The target is a bacterial transcriptional regulator of the TetR family, possibly a single domain of it, and the binder is a 78-residue minibinder.

Target sequence: MGISERRFREQEQLKQLIVAQSWSIVAEEGWAALSLRKIADAIEYSVPVIYKHFSSKDDLIEYFTKEGFRLLAEQLASAISQDDSAEVKIRHIAEAYWSFAFTHQKHYEIMFGLGIPTCEAIQTVQEKRKTSEILLTVIEEAILQSKRTDTDKYLKMKTFWSIMHGLVAIELLSVNQKSIEPSAILKDAVDGYIKSLIN

Starting binder: MRRIRLDEVPRVEREAFRQARKIIQSSKLSKKEKIMVRYEARGLGYRLLREYVRKGEKFGAKEFEALLKAVEEKIKEA

Computed backbone of the complex, before any changes:
Amino acid sequence: MGISERRFREQEQLKQLIVAQSWSIVAEEGWAALSLRKIADAIEYSVPVIYKHFSSKDDLIEYFTKEGFRLLAEQLASAISQDDSAEVKIRHIAEAYWSFAFTHQKHYEIMFGLGIPTCEAIQTVQEKRKTSEILLTVIEEAILQSKRTDTDKYLKMKTFWSIMHGLVAIELLSVNQKSIEPSAILKDAVDGYIKSLIN
Amino acid sequence: MRRIRLDEVPRVEREAFRQARKIIQSSKLSKKEKIMVRYEARGLGYRLLREYVRKGEKFGAKEFEALLKAVEEKIKEA
Repeated sequence: MGISERRFREQEQLKQLIVAQSWSIVAEEGWAALSLRKIADAIEYSVPVIYKHFSSKDDLIEYFTKEGFRLLAEQLASAISQDDSAEVKIRHIAEAYWSFAFTHQKHYEIMFGLGIPTCEAIQTVQEKRKTSEILLTVIEEAILQSKRTDTDKYLKMKTFWSIMHGLVAIELLSVNQKSIEPSAILKDAVDGYIKSLIN
Repeated sequence: MRRIRLDEVPRVEREAFRQARKIIQSSKLSKKEKIMVRYEARGLGYRLLREYVRKGEKFGAKEFEALLKAVEEKIKEA
């Protein structure tokens, strides 16, 4: 192994340590607690060393936002079986989305700006496009199998996102959700959406 | 619906990572090694949770044991 390869591996290991400590702070204390100085102190490096890898807190937020959309796409893709009807695929996607929001809540918060300002550049990341393509493919399948010839698939995709985000956001912020099981509300919303899509 | 149980997912995830964290904290790893192993266990836990979502089954004792065994292996590698 040459000097260039050893130096590259050392820099990648340091970047991974910075990311790991960043996440440790976020997972334990939330996004507001994240700072480059706090990371540097925890891993016993100077702040300038951190700057070589991440120029700002926003740079770290962007890193984890991209990670969040990648994880979401993987979870949605995992929920789909080729043997399922388009209707069943949509139901499974909705359940996977719901599960993601509560198991990856810290990612969800920055992906959708819950309590933290979002950067417009983050809103157009490639990882978000992949998530949208998964959903759009299933919506197209449902439309093709319906008698509706003029359905706007992009409208239906935006409607699905809006419904899902609205359900998640209310559940995350509501003190009154305890009286209604989340699965019942999700089923009711998805039933209505599917009817609007294929009838 | 047989894919997932929504009311169980946050609790199961929280318990699995709580136990993994306990094992890592009680280890003789250095502070930096504990940071890295805990982060790597997070990634493994997400992969296991995706399988649970795909199967629509409970995150059960077998999946929990697999996470903890993988954490123990990471500790040995450090």

The site is mostly helical. It includes the target's stretch from Q16 to E28, the region from D41 to Y45, helix residues E67 and Q75, and a patch from S99 to Q105. The starting binder faces it with its first two helices.

None of these binders has been made or tested, so every structure and every effect on binding is a computed prediction. Each candidate carries one or more swaps in the binder and is compared with the baseline, the best design up to that point.

## Candidate 1: I35Y

I35Y is predicted to destabilize the complex severely. In the starting design, the binder's I35 sits on helix 2 and rests against the target's L17, A20 and Q21. With tyrosine there, the model finds no reliable binding arrangement. A plausible reading is that this surface suits a compact aliphatic side chain and cannot accommodate a large, rigid ring with a polar tip.

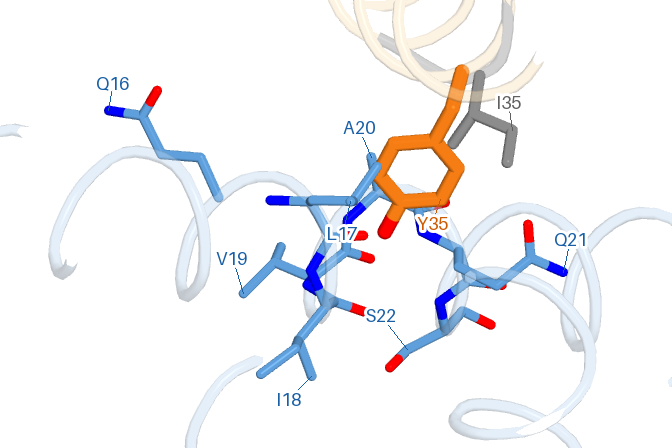
I35Y overlaid on the earlier pose near the target's L17, A20 and Q21, with the old side chain gray, the new one orange and target residues blue. Throughout, dashed lines are the polar contacts of just the one model drawn; some don't hold up in repeat predictions, and the text doesn't count them.

## Candidate 2: L6D/Y39R

With L6D/Y39R, the binder is much less likely to bind, by the model. Its L6, on helix 1, only grazes the target's E95 and S99, while its Y39, on helix 2, lies against the target's V19, A20 and W23 and hydrogen-bonds to E67. The variant has no dependable pose. Arginine gives up an aromatic face over a hydrophobic patch, and aspartate brings negative charge near a glutamate, so either swap could be responsible.

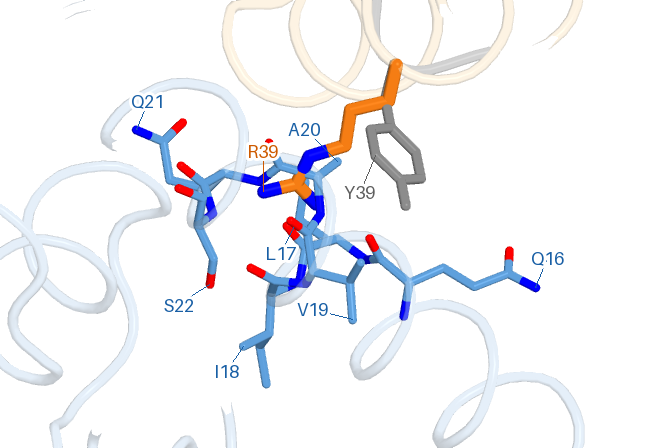
Y39R laid onto the earlier pose, beside target residues Q16 to S22.

## Candidate 3: P10N

Predicted affinity increases with P10N. The binder's P10, in helix 1, leans on the target's F102, whereas the asparagine hydrogen-bonds to the target's Q105. Unlike proline, it has a polar side chain and a backbone NH that could support the helix.

The pose also shifts. The binder's I4 takes up the contact with F102, and its K32 now touches and hydrogen-bonds to the target's Y45. Meanwhile the salt bridges from binder R38 to target E28 and from binder R42 to target E67 disappear, as does the bond from Y39 to E67. The benefit may therefore come from the overall reseating as much as from the asparagine's own bond. P10N enters the baseline.

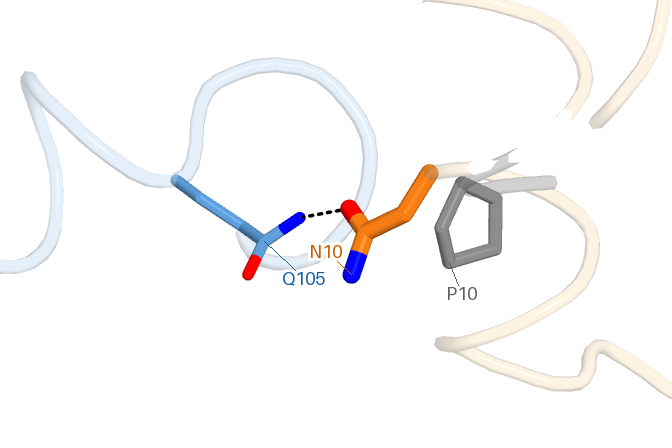
P10N and the target's Q105, with the old binder laid onto the new pose.

## Candidate 4: I35F/R42K

I35F/R42K is predicted to bind far worse. In the baseline, the binder's I35 covers the target's L17, A20 and Q21, and its R42, further along helix 2, lies against W23 and A27. No convincing complex emerges for the variant. Phenylalanine echoes the earlier tyrosine and may again be too bulky, but lysine also removes arginine's flat guanidinium group from beside a tryptophan, and the effects cannot be separated.

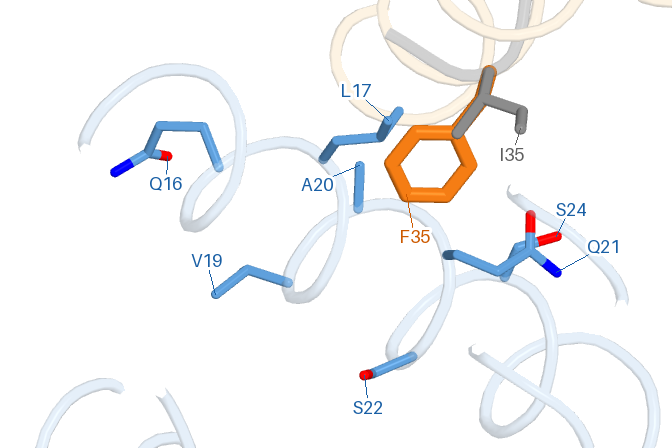
I35F laid onto the earlier pose, near the target's L17, A20, Q21 and S24.

## Candidate 5: V53F

V53F leaves predicted affinity essentially unchanged. The binder's V53, late in helix 2, touches the target's S99 and T103, while the phenylalanine makes no lasting contact. Elsewhere, the binder's I4 gains contact with the target's W98, and its L6 with E171. Either these offset the loss or position 53 contributes little. The baseline keeps valine.

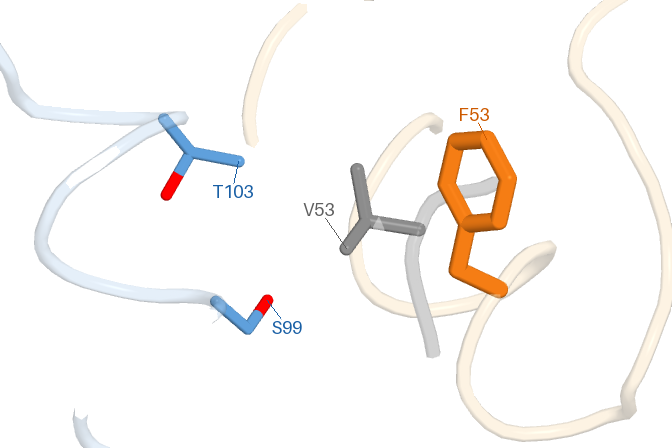
V53F beside the target's S99 and T103.

## Candidate 6: Y39Q

Predicted affinity decreases sharply with Y39Q. The binder's Y39 spreads its ring over the target's V19, A20 and W23, and with glutamine the model cannot place the binder with confidence. Glutamine can form hydrogen bonds but has no broad nonpolar face. Since this baseline already lacks the tyrosine's bond to the target's E67, the ring is probably what matters. That would also fit the result with arginine in candidate 2.

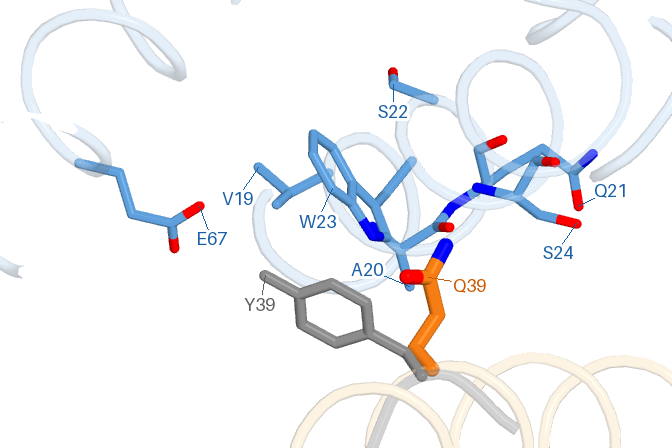
Y39Q laid onto the earlier pose, with the target's V19, A20, W23 and E67.

## Candidate 7: K32M

K32M makes the binder far less likely to bind, by the model. Its K32, early in helix 2, runs along the target's L17 and Y45 and hydrogen-bonds to Y45. Methionine keeps a long, flexible chain but drops the charged amine, and no well-defined pose remains. Hydrophobic contact alone seems insufficient here, which points to a need for a positive, hydrogen-bonding tip.

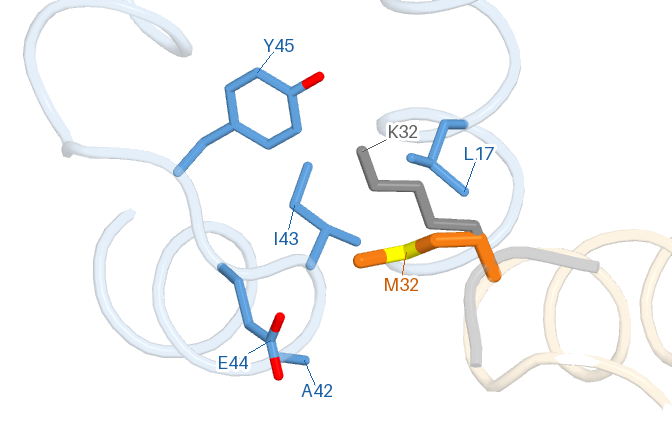
K32M near the target's L17, E44 and Y45.

## Candidate 8: R5E

R5E is predicted to bind about as well as the baseline. The binder's R5 lies in the N-terminal loop and has no consistent partner on the target. Glutamate gains a hydrogen bond to the target's S183 but sits near the like charge of E181, and the binder's I4 loses its contact with the target's F102. The gains and losses may simply cancel, and the swap is not kept.

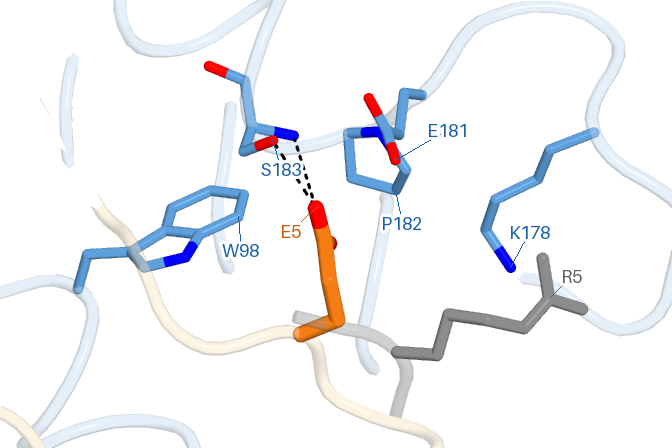
R5E with the target's W98, K178, E181, P182 and S183.

## Candidate 9: M36Q/V53I

M36Q/V53I is predicted to destabilize the complex greatly. The binder's M36, on helix 2, nestles against the target's Q16, L17 and A20, and its V53 meets S99 and T103. The variant yields no trustworthy pose. Because position 53 has already tolerated a larger change, suspicion falls on the polar amide that glutamine puts against a leucine and an alanine, although the pairing leaves this unproven.

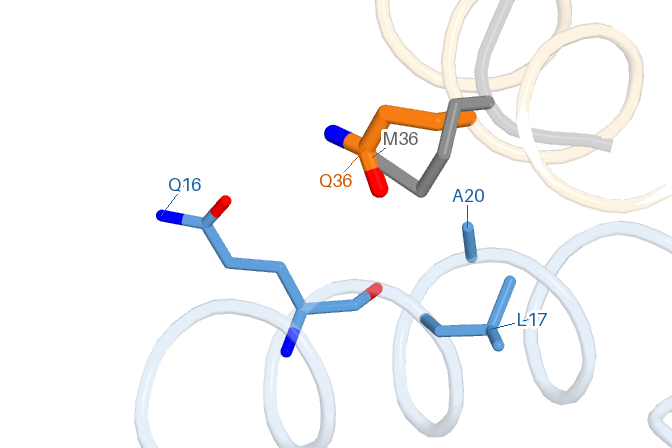
M36Q beside the target's Q16, L17 and A20.

## Candidate 10: K31E

The K31E variant is predicted to bind much worse. Near the start of helix 2, the binder's K31 donates a hydrogen bond to the backbone of the target's A42 and forms a salt bridge with E44. Glutamate can do neither, and it would face negative charge from the target's E44 and nearby D41. That repulsion probably helps explain why the model no longer settles on a pose.

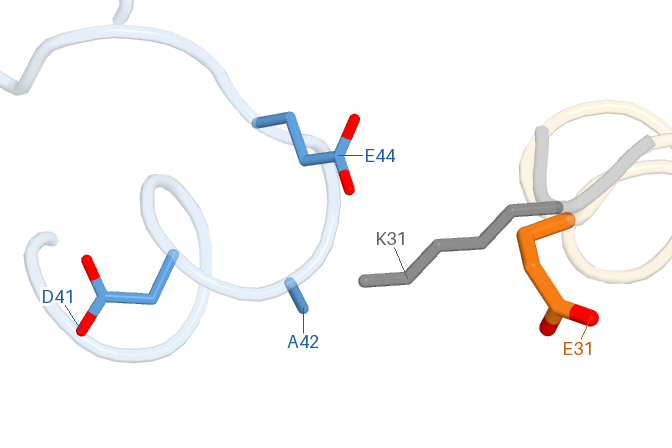
K31E near the target's D41, A42 and E44.

## Candidate 11: L49V

L49V brings a large decrease in predicted affinity. The binder's L49, on helix 2, presses against the target's T103, and valine still reaches it. The differences lie elsewhere: the binder's I4 leaves the target's F102 and its K32 leaves Y45, while the links from binder R38 to target E28 and from binder Y39 to target E67 return. This partly undoes the pattern that came with P10N.

Valine is shorter than leucine and less comfortable in a helix, so it may alter how helix 2 sits. The contacts alone do not explain so large a drop.

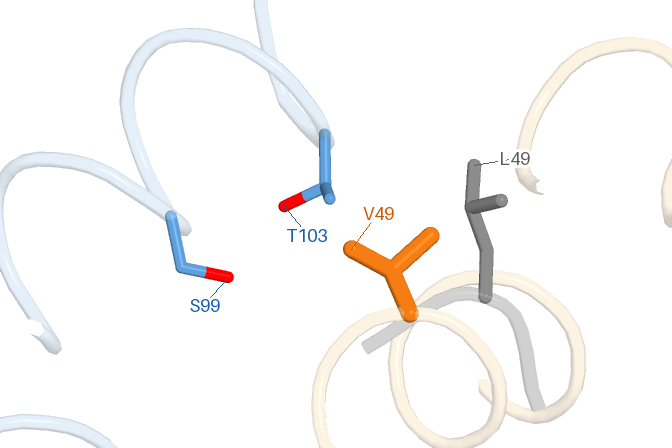
L49V beside the target's S99 and T103.

## Candidate 12: R21E

R21E is predicted to stabilize the complex. The binder's R21, on helix 1, forms a salt bridge with the target's E28, whereas the glutamate has no steady partner on the target. Further away, the binder's R50 gains a hydrogen bond to the target's Q75 and another, through its own backbone, to S99. The binder's I4 loses its contact with F102, and its K32 loses the hydrogen bond to Y45.

The gain appears to be indirect. Releasing the salt bridge may let the far end of helix 2 settle more favorably, a reminder that a charge pair need not help the complex as a whole. R21E joins P10N in the baseline.

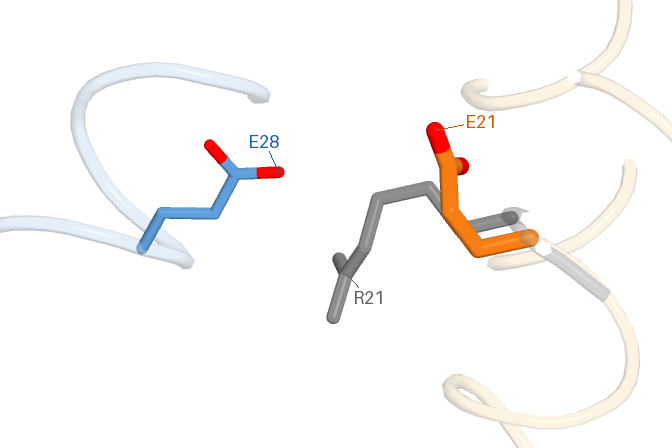
R21E and the target's E28.

## Candidate 13: K32R/R42Y

With K32R/R42Y, the design is predicted to bind better. The binder's K32 touches only the target's L17 in the baseline. Arginine keeps that contact, adds Y45, and hydrogen-bonds to the backbone of the target's I43 and E44, a job well suited to the several donors of a guanidinium group.

The binder's R42 lies against the target's A27 and pairs with E28. Tyrosine gives up that salt bridge but covers both A27 and W23, setting an aromatic ring against the tryptophan. Both changes make chemical sense, and neither can be credited alone. They are carried forward together.

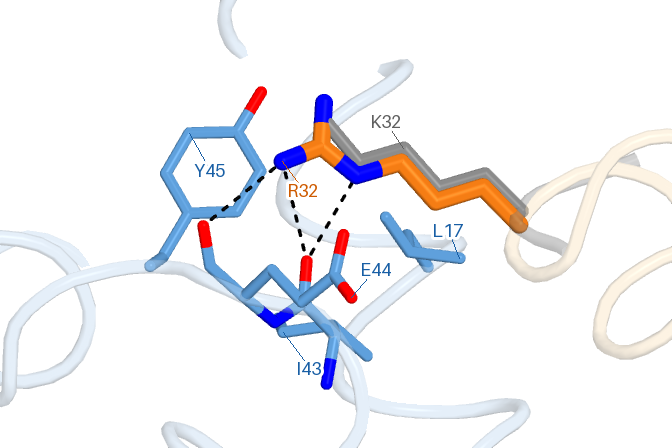
K32R with the target's L17, I43, E44 and Y45.

## Candidate 14: I35A

By the model, I35A is far less likely to bind. The binder's I35 still sits against the target's L17, A20 and Q21, and trimming it to a methyl group leaves no credible pose. Alanine probably leaves a gap where tyrosine, and perhaps phenylalanine, crowds the surface. Together these results suggest that position 35 needs a hydrophobic side chain close to isoleucine in size.

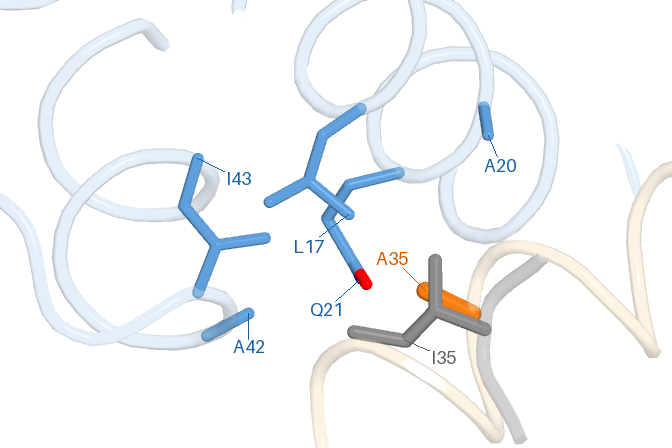
I35A among the target's L17, A20, Q21, A42 and I43.

## Candidate 15: M36L/V53F

Predicted affinity holds roughly steady with M36L/V53F. Leucine keeps the contacts that the binder's M36 makes with the target's Q16 and L17 but misses A20. The binder's V53 touches only the target's S99, and phenylalanine extends that to F102 and T103. The binder's Y42 also gains contact with the target's S24 and a hydrogen bond to E28, while its R50 loses the backbone bond to S99. The added contacts bring no net advantage, so the baseline stands.

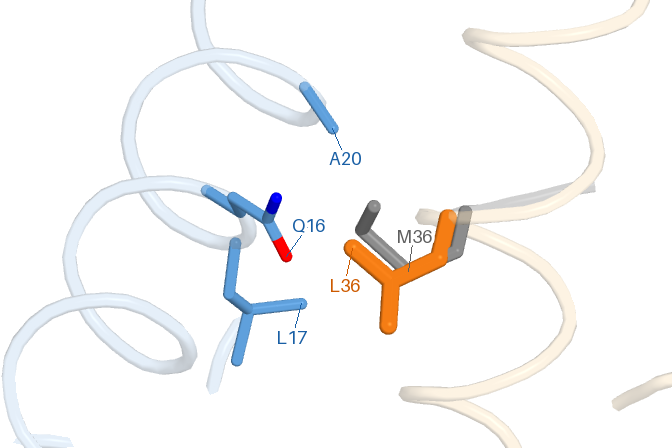
M36L near the target's Q16, L17 and A20.

## Candidate 16: M36L

On its own, M36L is predicted to neither stabilize nor destabilize the complex appreciably. The leucine again meets the target's Q16 and L17 without reaching A20. Position 36 thus seems to accept another nonpolar side chain of similar size, and comparison with candidate 15 indicates that V53F is close to neutral here too. Methionine stays.

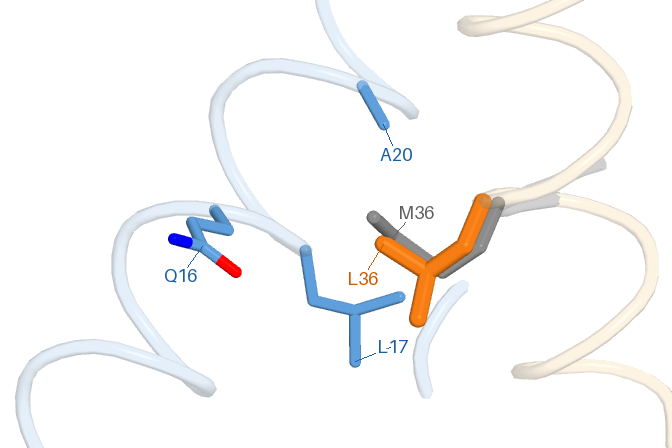
M36L with target residues Q16, L17 and A20.

## Candidate 17: Y46A/V53F

Y46A/V53F is predicted to bind worse. The binder's Y46, on helix 2, lies against the target's W23 and H104 and hydrogen-bonds to W23, while alanine retains only the H104 contact. Phenylalanine at binder position 53 adds the target's T103 to the existing S99 contact. The binder's R32 gains a hydrogen bond to the target's Y45, but its R50 loses the bonds to Q75 and S99.

Since V53F makes little difference in other candidates, losing the tyrosine is the likelier cause, though Y46A is never tried alone. Neither swap is kept.

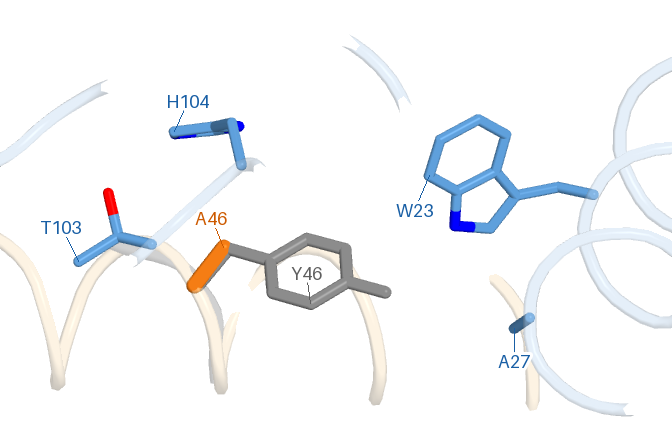
Y46A near the target's W23, A27, T103 and H104.

## Candidate 18: L49S

Predicted affinity decreases steeply with L49S. Where the binder's L49 rests on the target's T103, serine hardly reaches it, and the binder's R50 loses its backbone bond to the target's S99. New hydrogen bonds from binder R32 to target Y45 and from binder Y42 to target E28 do not compensate, nor does contact between Y42 and the target's S24. Both serine and valine are smaller than leucine and poorer helix formers, so its reach, its support of the helix or both may be needed.

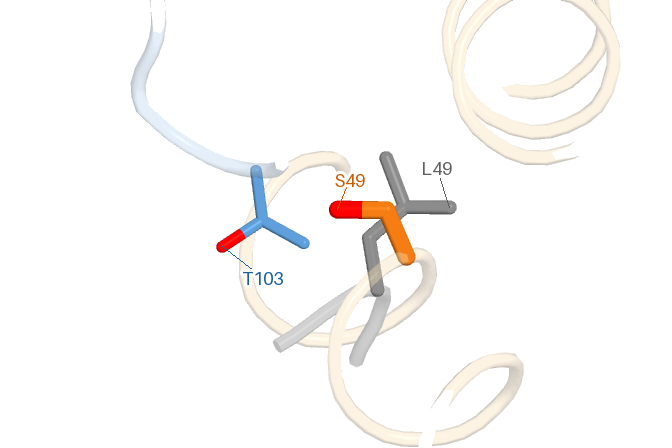
L49S beside the target's T103.

## The resulting design

The best design overall is candidate 13, which carries P10N/R21E/K32R/R42Y. It is predicted to bind far better than the starting binder, and the model is confident in its interface.

Final binder: MRRIRLDEVNRVEREAFRQAEKIIQSSKLSKREKIMVRYEAYGLGYRLLREYVRKGEKFGAKEFEALLKAVEEKIKEA

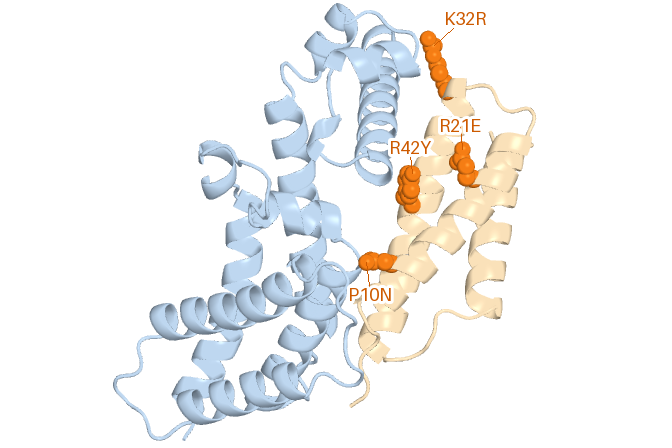
The whole final complex, with the target pale blue, the binder pale orange and the side chains that differ from the start as orange spheres.

## What this target wants

The predictions favor a binder whose helix 2 lays nonpolar and aromatic side chains along the target's helix from Q16 to A27. Binder position 35 does best with isoleucine against the target's L17, A20 and Q21, position 36 takes methionine or leucine, and position 39 favors tyrosine over V19, A20 and W23. Tyrosines at binder positions 42 and 46 also meet W23, though the evidence for each comes from paired swaps.

At one end of that helix, the predictions favor positive hydrogen-bond donors, with the binder's K31 and R32 facing the target's A42 to Y45. At the other, they favor leucine at position 49 against the target's T103, next to the binder's R50, which hydrogen-bonds to Q75, S99 and H104. On helix 1, asparagine at position 10 reaches the target's Q105, and glutamate at 21 is preferred over an arginine paired with the target's E28. Binder positions 5 and 53 look more forgiving.

The changes to avoid, by these predictions, are a ring or a very small side chain at binder position 35, loss of the ring at 39 or probably 46, a polar residue at 36 (seen only in a paired swap), loss of positive charge at 31 or 32, and a smaller side chain at 49.